# Designing an antibody Fv against KaiB

The target is the bacterial circadian clock protein KaiB: MSRYRFTLFVAGDTARSQRAYASLRRICRERLGDEFEIELVDVVSEPEKAEAHRILTTPTVLKEHPEPRRRITGDLSDATRVMAALGMEPGWPDLLHPA

The starting Fv, numbered sequentially along each chain: VH: EVQLQESGPSLVKPSQTLSLTCSVTGDYVTKLDWSWIRKFPGNKLEYMGYIDDEGDTSYHPSLKSRISITRDTSKNQYYLQLNSVTTEDTATYYCASYFEQVWGAGTTVTVSS VL: DIVLTQSPATLSVTPGDSVSLSCRASQSDVEFFHWYQQKSHESPRLLIKYVSQLHSGIPSRFSGSGSGTDFTLSINSVETEDFGMYFCQQKLVDFTTFGGGTKLEIK

Computed backbone of the complex, before any changes:
């Protein structure tokens, strides 16, 4: 049973689309280990999925599960911004990392 | 529907430059990223590189000194050049979209004296 | 370099058998992982994208799984049209590699 589910909307069969995926995946692995799924949706080849979710710009990430649902649009390279928008901010202090 | 078709010589002599063309139909060559891939005798596939929607390229490190991928937006084509070929470059060459969901039919090139 | 090692090199089966094809990556930090089929005299065809997502138009008897360095393509009840070569691929933006292939042939 997956604990976190994301959908990433991108535009086109391109390296730019892959970089957006890689950024999201890196953030998810750092915060969630292996306990997540990312679905990639290319809005050019699957426009009905983008319309159903009211996707106006790419890249766009939806956090589908767990509640609450969240979304972020635009550059995914800033991990802090992405985590804040998706409700994934670090909750634990660095007390578990001895100097 | 995007379709890709390779064209070029079937025979090239050692030390010469291999030049292939990929003709793109069904979309503009500037809208997506495009790859070259080859299959050697014995069924080994090698990813050669790609050209992106801005015209920038990325190449396999082993080929970087002798490969060039370019495009011509007026003809809706992109190209492979491989310099200084040897018999080890004998392969079937494919053009493909970046995620390789669309492939050309392939063209077999033999490098021989 | 990320090396993909496919096993077995050849798998002989009777139509109706269920089979699993293995691909092992030399490193665990791959971004995309895909499976391709290539029948005689045809171009490669994408079967499974992103480890486990069935590509449009591919029969549901194909499935993919795996994580880290170990990936599997499964065919539930092989049909005669399934015989041919199967390749795994890892894709990083600047470095894409293929496995050596598994030949699925009639017993």
């Amino acid at each position: 049973m997956s604990r976190y589910r994301f959908t990433l909307f991108v535009a086109g069969d391109t390296a730019r689309s892959q970089r957006a995926y890689a950024s999201l995946r890196r953030i998810c692995r750092e915060r969630l280990g292996d306990e997540f799924e990312i679905e990639l949706v290319d809005v050019v080849s699957e426009p009905e999925k983008a319309e159903a979710h009211r996707i106006l710009t790419t890249p766009t990430v939806l956090k589908e599960h767990p509640e609450p649902r969240r979304r972020i649009t635009g550059d995914l390279s800033d991990a802090t911004r992405v985590m804040a928008a998706l409700g994934m901010e670090p909750g634990w202090p660095d007390l578990l990392h001895p100097a | 529907e995007v379709q890709l078709q390779e064209s070029g010589p079937s025979l090239v002599k050692p030390s010469q430059t291999l030049s292939l063309t990929c003709s793109v139909t069904g979309d503009y060559v500037t809208k997506l990223d495009w790859s070259w891939i080859r299959k050697f005798p014995g069924n080994k596939l090698e990813y050669m590189g790609y050209i992106d929607d801005e015209g920038d390229t990325s190449y396999h490190p082993s080929l970087k000194s002798r490969i060039s991928i370019t495009r011509d937006t007026s003809k809706n084509q992109y190209y492979l050049q491989l310099n200084s070929v040897t018999t080890e470059d004998t392969a079937t060459y494919y053009c493909a979209s970046y995620f390789e969901q669309v492939w050309g039919a392939g063209t077999t090139v033999t490098v021989s004296s | 370099d990320i090396v993909l090692t496919q096993s077995p090199a050849t798998l002989s089966v009777t139509p109706g058998d269920s089979v699993s094809l293995s691909c092992r990556a030399s490193q665990s930090d791959v971004e995309f992982f895909h499976w391709y089929q290539q029948k005689s005299h045809e171009s490669p065809r994408l079967l499974i994208k992103y480890v486990s997502q069935l590509h449009s138009g591919i029969p549901s008897r194909f499935s993919g799984s795996g994580s880290g360095t170990d990936f599997t393509l499964s065919i539930n009840s092989v049909e005669t049209e399934d015989f041919g070569m199967y390749f795994c691929q890892q894709k990083l933006v600047d470095f894409t590699t293929f496995g050596g292939g598994t030949k699925l042939e009639i017993k």

All structures and binding effects here are computed predictions, not experimental measurements.

## The light-chain loops and CDR-H3

What is the binding outcome of VL E31→P with VL L92→S?

Result: A predicted improvement, and this variant becomes the parent. VL P31 trades glutamate's contacts with KaiB Q18 and A22 for packing against Y21 and L40, surfaces suited to a nonpolar ring. VL S92 hydrogen-bonds to KaiB Q18 through the backbone. The pose also shifts, so neither substitution can claim the gain alone.

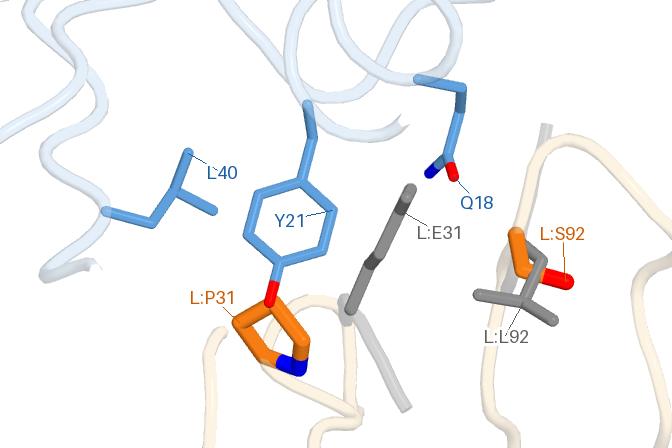
VL E31→P and L92→S near KaiB Q18, Y21 and L40, with old side chains gray (overlaid on the new pose), new ones orange and target residues blue. Only one of the repeated predictions is pictured each time, with dashes for its possible hydrogen bonds; the discussion ignores those that don't recur across predictions.

Which way does binding move with VH F99→W and VL K49→T?

Result: No predicted change, so the parent stays. In CDR-H3, tryptophan keeps phenylalanine's contact with KaiB G12 and exchanges D13 for T14 and V44. Framework residue VL 49 loses its hydrogen bond to KaiB S45, which may be dispensable.

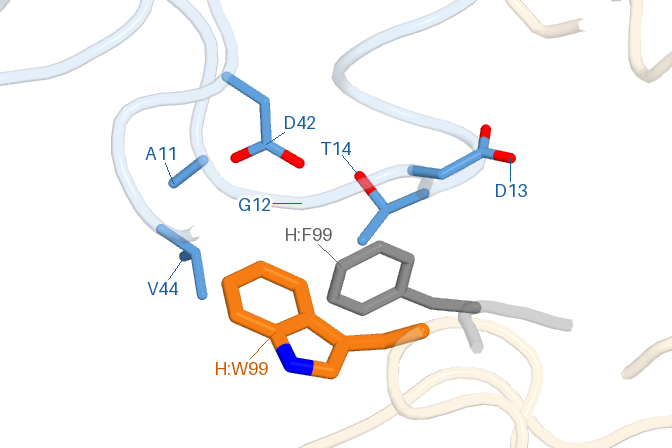
VH F99→W beside KaiB G12, D13, T14 and V44.

Do VH Y50→K and VL F32→V help, hurt or make no difference?

Result: They hurt predicted binding, and the pose changes. VL F32 spans KaiB D13, S17, Q18, Y21 and L40, whereas valine reaches only Q18. Lysine at VH 50 loses tyrosine's packing on KaiB A15. Either lost ring could be responsible.

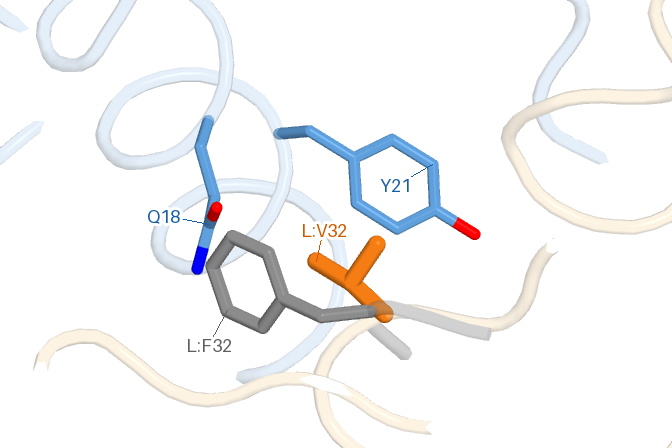
VL F32→V near KaiB Q18 and Y21, with the parent overlaid on the new pose.

What comes of VL F32→M with VL S92→D?

Result: A predicted reduction. Methionine retains only KaiB Q18 and Y21, and VL D92 loses the backbone hydrogen bond to Q18 as the pose shifts. A flexible chain seems a poor substitute for a broad, flat ring.

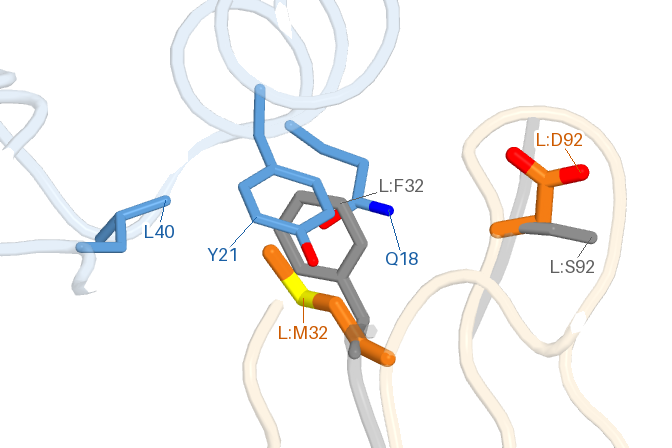
VL F32→M and S92→D near KaiB Q18, Y21 and L40, with the parent overlaid on the new pose.

In which direction do VH F99→K and VL Q53→T move binding?

Result: Neither, in the prediction. VH K99 lets go of KaiB G12 and D13, and VL T53 of E46. New contacts, including a hydrogen bond from VH Q101 to KaiB D13, may compensate. The parent stays.

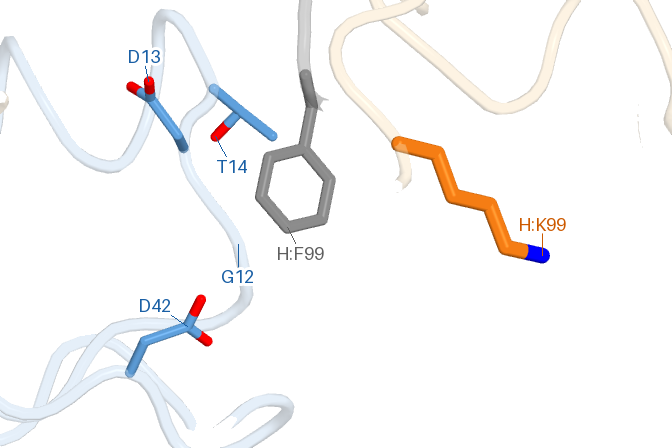
VH F99→K beside KaiB G12, D13 and T14.

How would you rate VH E54→P with VL F32→L?

Result: It hurts predicted binding badly. Proline cannot keep VH E54's salt bridge to KaiB R16, and leucine covers only Q18 and Y21. The pose shifts, as with every replacement of VL F32, suggesting that the ring helps seat the antibody.

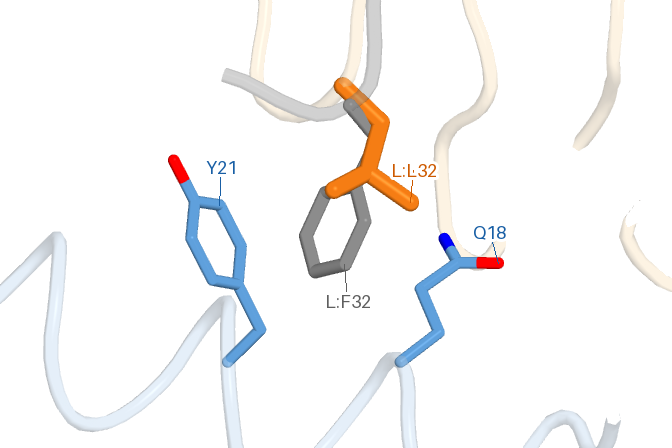
VL F32→L near KaiB Q18 and Y21, with the parent overlaid on the new pose.

What is the outcome of VL K91→S with VL D94→E?

Result: A predicted improvement, and both carry forward. In CDR-L3, serine replaces lysine's salt bridge to KaiB D13 with a hydrogen bond and packs against Q18. A small hydroxyl may fit here more easily than a long, charged chain. VL 94 has no lasting contact before or after, though its contribution cannot be excluded.

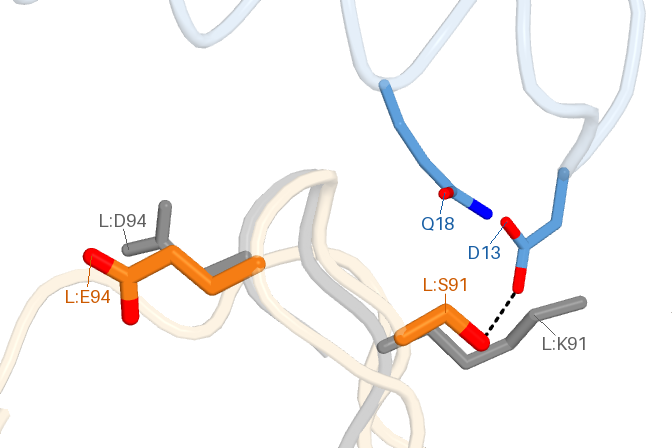
VL K91→S and D94→E, shown with KaiB D13 and Q18.

## CDR-H1, CDR-L2 and the surrounding loops

Which way does binding go with VH D33→N and VL Y50→I?

Result: Sharply downward, as modelled. VH D33 packs on KaiB T14 and hydrogen-bonds to the A15 backbone near a helix start, where negative charge is often favorable. Asparagine loses both contacts. Isoleucine at VL 50 still touches KaiB L40 and D42, but lacks tyrosine's hydrogen bonds to D42 and the D13 backbone.

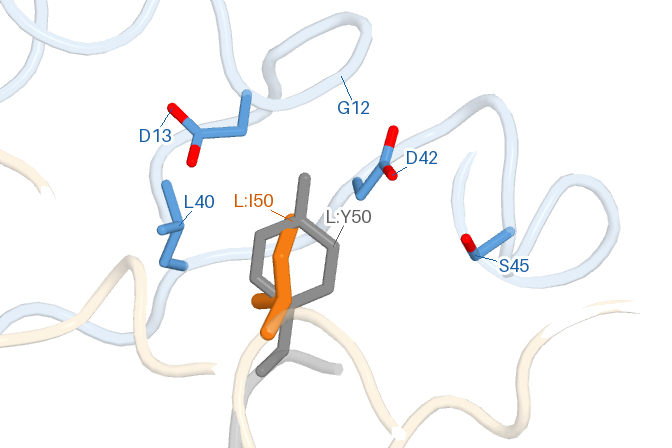
VL Y50→I among KaiB D13, L40 and D42.

Are VH E54→K and VL Y50→R helpful, harmful or neutral?

Result: Harmful to predicted binding. VL R50 forms salt bridges with KaiB D13 and D42 but gives up L40. VH K54 replaces a salt bridge with a positive charge beside KaiB R16, and that repulsion may outweigh the new pairings.

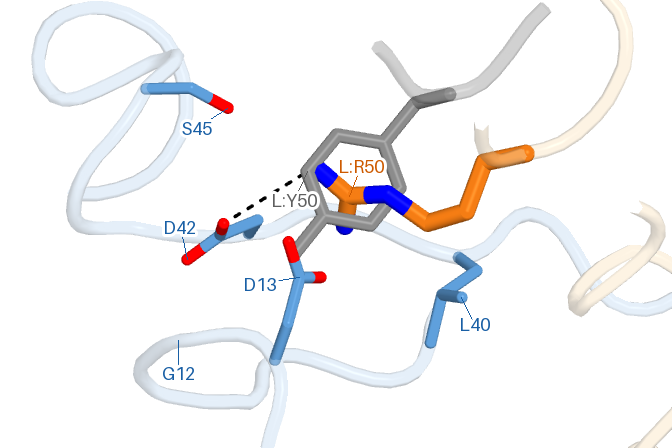
VL Y50→R among KaiB D13, L40 and D42.

What follows from VH D33→H with VL D29→W?

Result: A large predicted reduction. VH H33 only grazes KaiB D13 and T14 and loses the bond to A15. In CDR-L1, tryptophan rests against KaiB R25 but forfeits aspartate's salt bridge to it and hydrogen bond to Y21. Bulk apparently cannot replace these polar pairings.

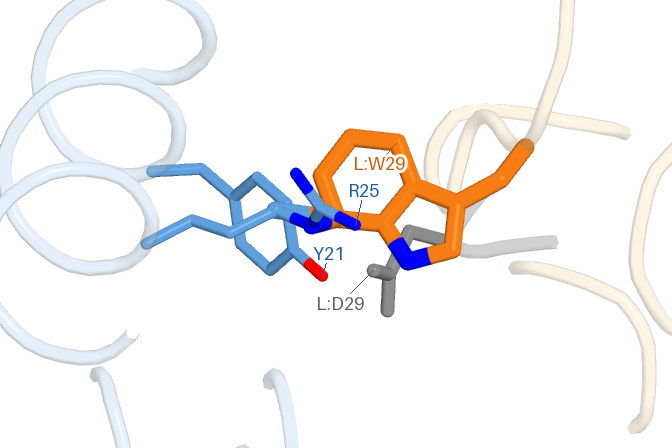
VL D29→W beside KaiB Y21 and R25.

Where do VL Q53→T and VL S92→N take binding?

Result: Downward, in the prediction. The shorter threonine loses glutamine's hydrogen bond to KaiB E46, while VL 92 only brushes Q18 either way. VL Q53→T also appeared in a neutral variant of the previous parent, so blame remains uncertain.

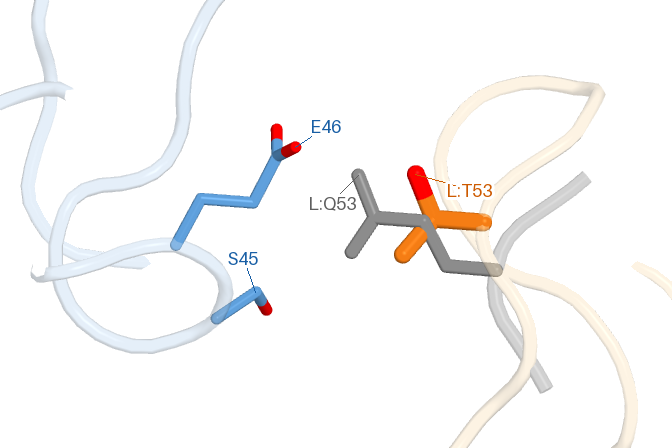
VL Q53→T beside KaiB S45 and E46.

Do VH Y98→N and VH E100→Y help, hurt or leave binding alone?

Result: They help predicted binding, giving a new parent. VH N98 packs against KaiB D13, which tyrosine only skimmed, while VH 100 makes no lasting contact in either form. These modest contact changes do little to explain the gain.

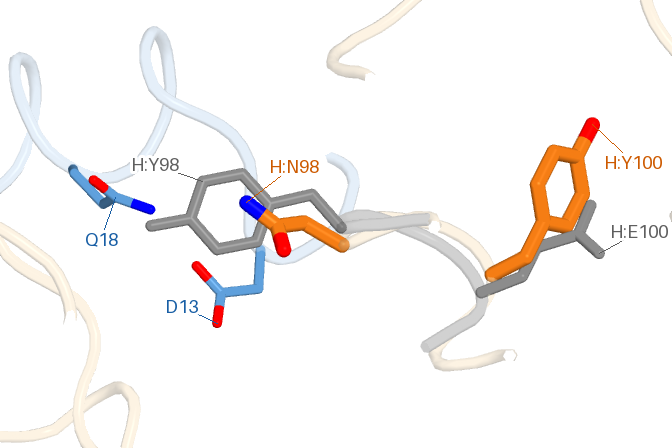
VH Y98→N and E100→Y, shown with KaiB D13 and Q18.

What is the outcome of VL Y50→I with VL S92→K?

Result: A large predicted reduction. VL I50 keeps only KaiB L40, losing the hydrogen bonds to D13 and D42. VL K92, like serine, hardly meets KaiB Q18, so the missing tyrosine is the likelier cause.

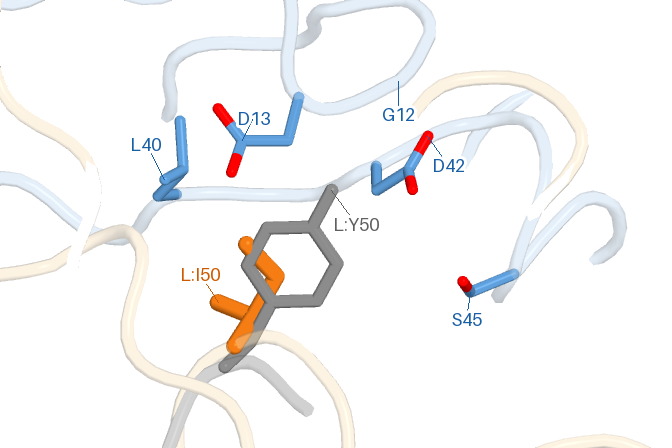
VL Y50→I among KaiB D13, L40 and D42.

Which direction does binding take with VH D33→F and VL Y50→V?

Result: Steeply downward in the model, with a shifted pose. VH F33 packs along KaiB T14, A15 and R16 but loses the backbone hydrogen bond, and VL V50 holds only L40. Hydrophobic contact alone seems insufficient across this pair of sites.

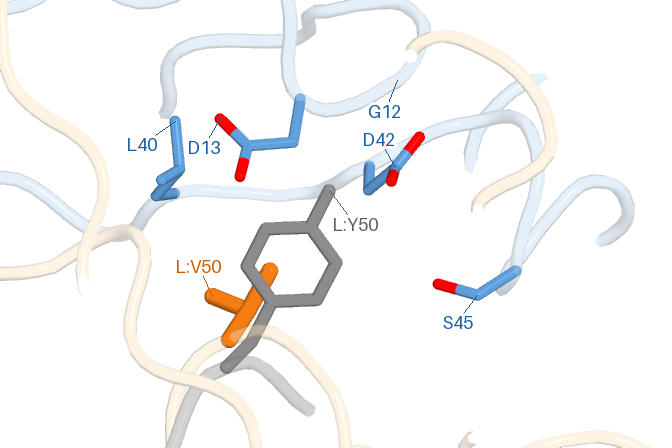
VL Y50→V among KaiB D13, L40 and D42.

How would you rate VH D53→Y with VL Q53→H?

Result: Neutral for predicted binding, so the parent stays. VH Y53 exchanges a salt bridge to KaiB R16 for packing against it. VL H53 loses glutamine's bond to KaiB E46 but still touches it and hydrogen-bonds to the S45 backbone. Each ring preserves contact, perhaps explaining the tolerance.

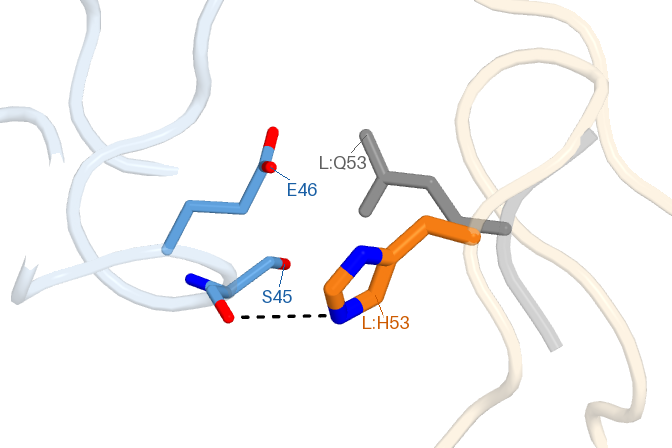
VL Q53→H beside KaiB S45 and E46.

What comes of VH D33→H with VH F99→H?

Result: A large predicted reduction. VH H33 touches KaiB T14 but misses the bond to A15. VH H99 keeps KaiB G12 and V44 while losing A11 and T14. Since earlier parents tolerated changes at VH 99, suspicion falls mainly on losing VH D33.

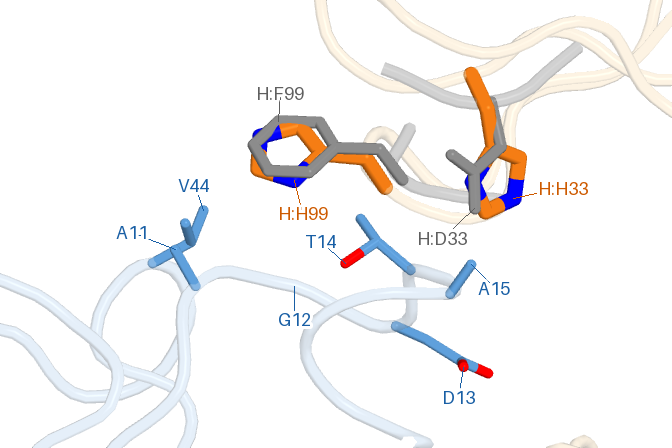
VH F99→H and D33→H around KaiB A11, G12, T14, A15 and V44.

## What KaiB wants from a binder

The best design carries VH Y98→N and E100→Y with VL E31→P, K91→S, L92→S and D94→E. It is predicted to bind far better than the starting Fv, with a confidently modelled interface.

Its sequence is: VH: EVQLQESGPSLVKPSQTLSLTCSVTGDYVTKLDWSWIRKFPGNKLEYMGYIDDEGDTSYHPSLKSRISITRDTSKNQYYLQLNSVTTEDTATYYCASNFYQVWGAGTTVTVSS VL: DIVLTQSPATLSVTPGDSVSLSCRASQSDVPFFHWYQQKSHESPRLLIKYVSQLHSGIPSRFSGSGSGTDFTLSINSVETEDFGMYFCQQSSVEFTTFGGGTKLEIK

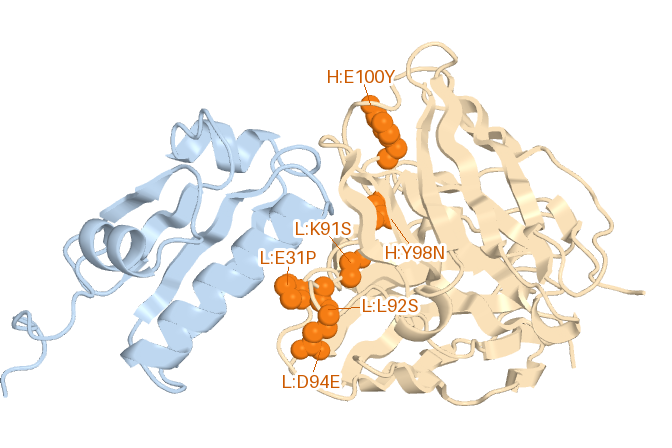
The final complex, with KaiB pale blue, the Fv pale orange and side chains that differ from the start as orange spheres.

Substitutions came in pairs, so individual preferences are inferences. The predictions most consistently favor aspartate at VH 33 for the KaiB A15 backbone, phenylalanine at VL 32 across Q18, Y21 and L40, and tyrosine at VL 50 to combine packing with hydrogen bonds to D13 and D42.

Around these, they favor proline at VL 31 against KaiB Y21 and L40, and small polar residues at VL 91 and VH 98 beside D13. Acidic residues appear to suit VH 54 and VL 29, near KaiB R16 and R25. VH 99, VH 53 and VL 49 look more forgiving.

The predictions argue against aliphatic replacements for VL F32 or VL Y50, positive charge facing KaiB R16, and replacing VH D33, even with asparagine.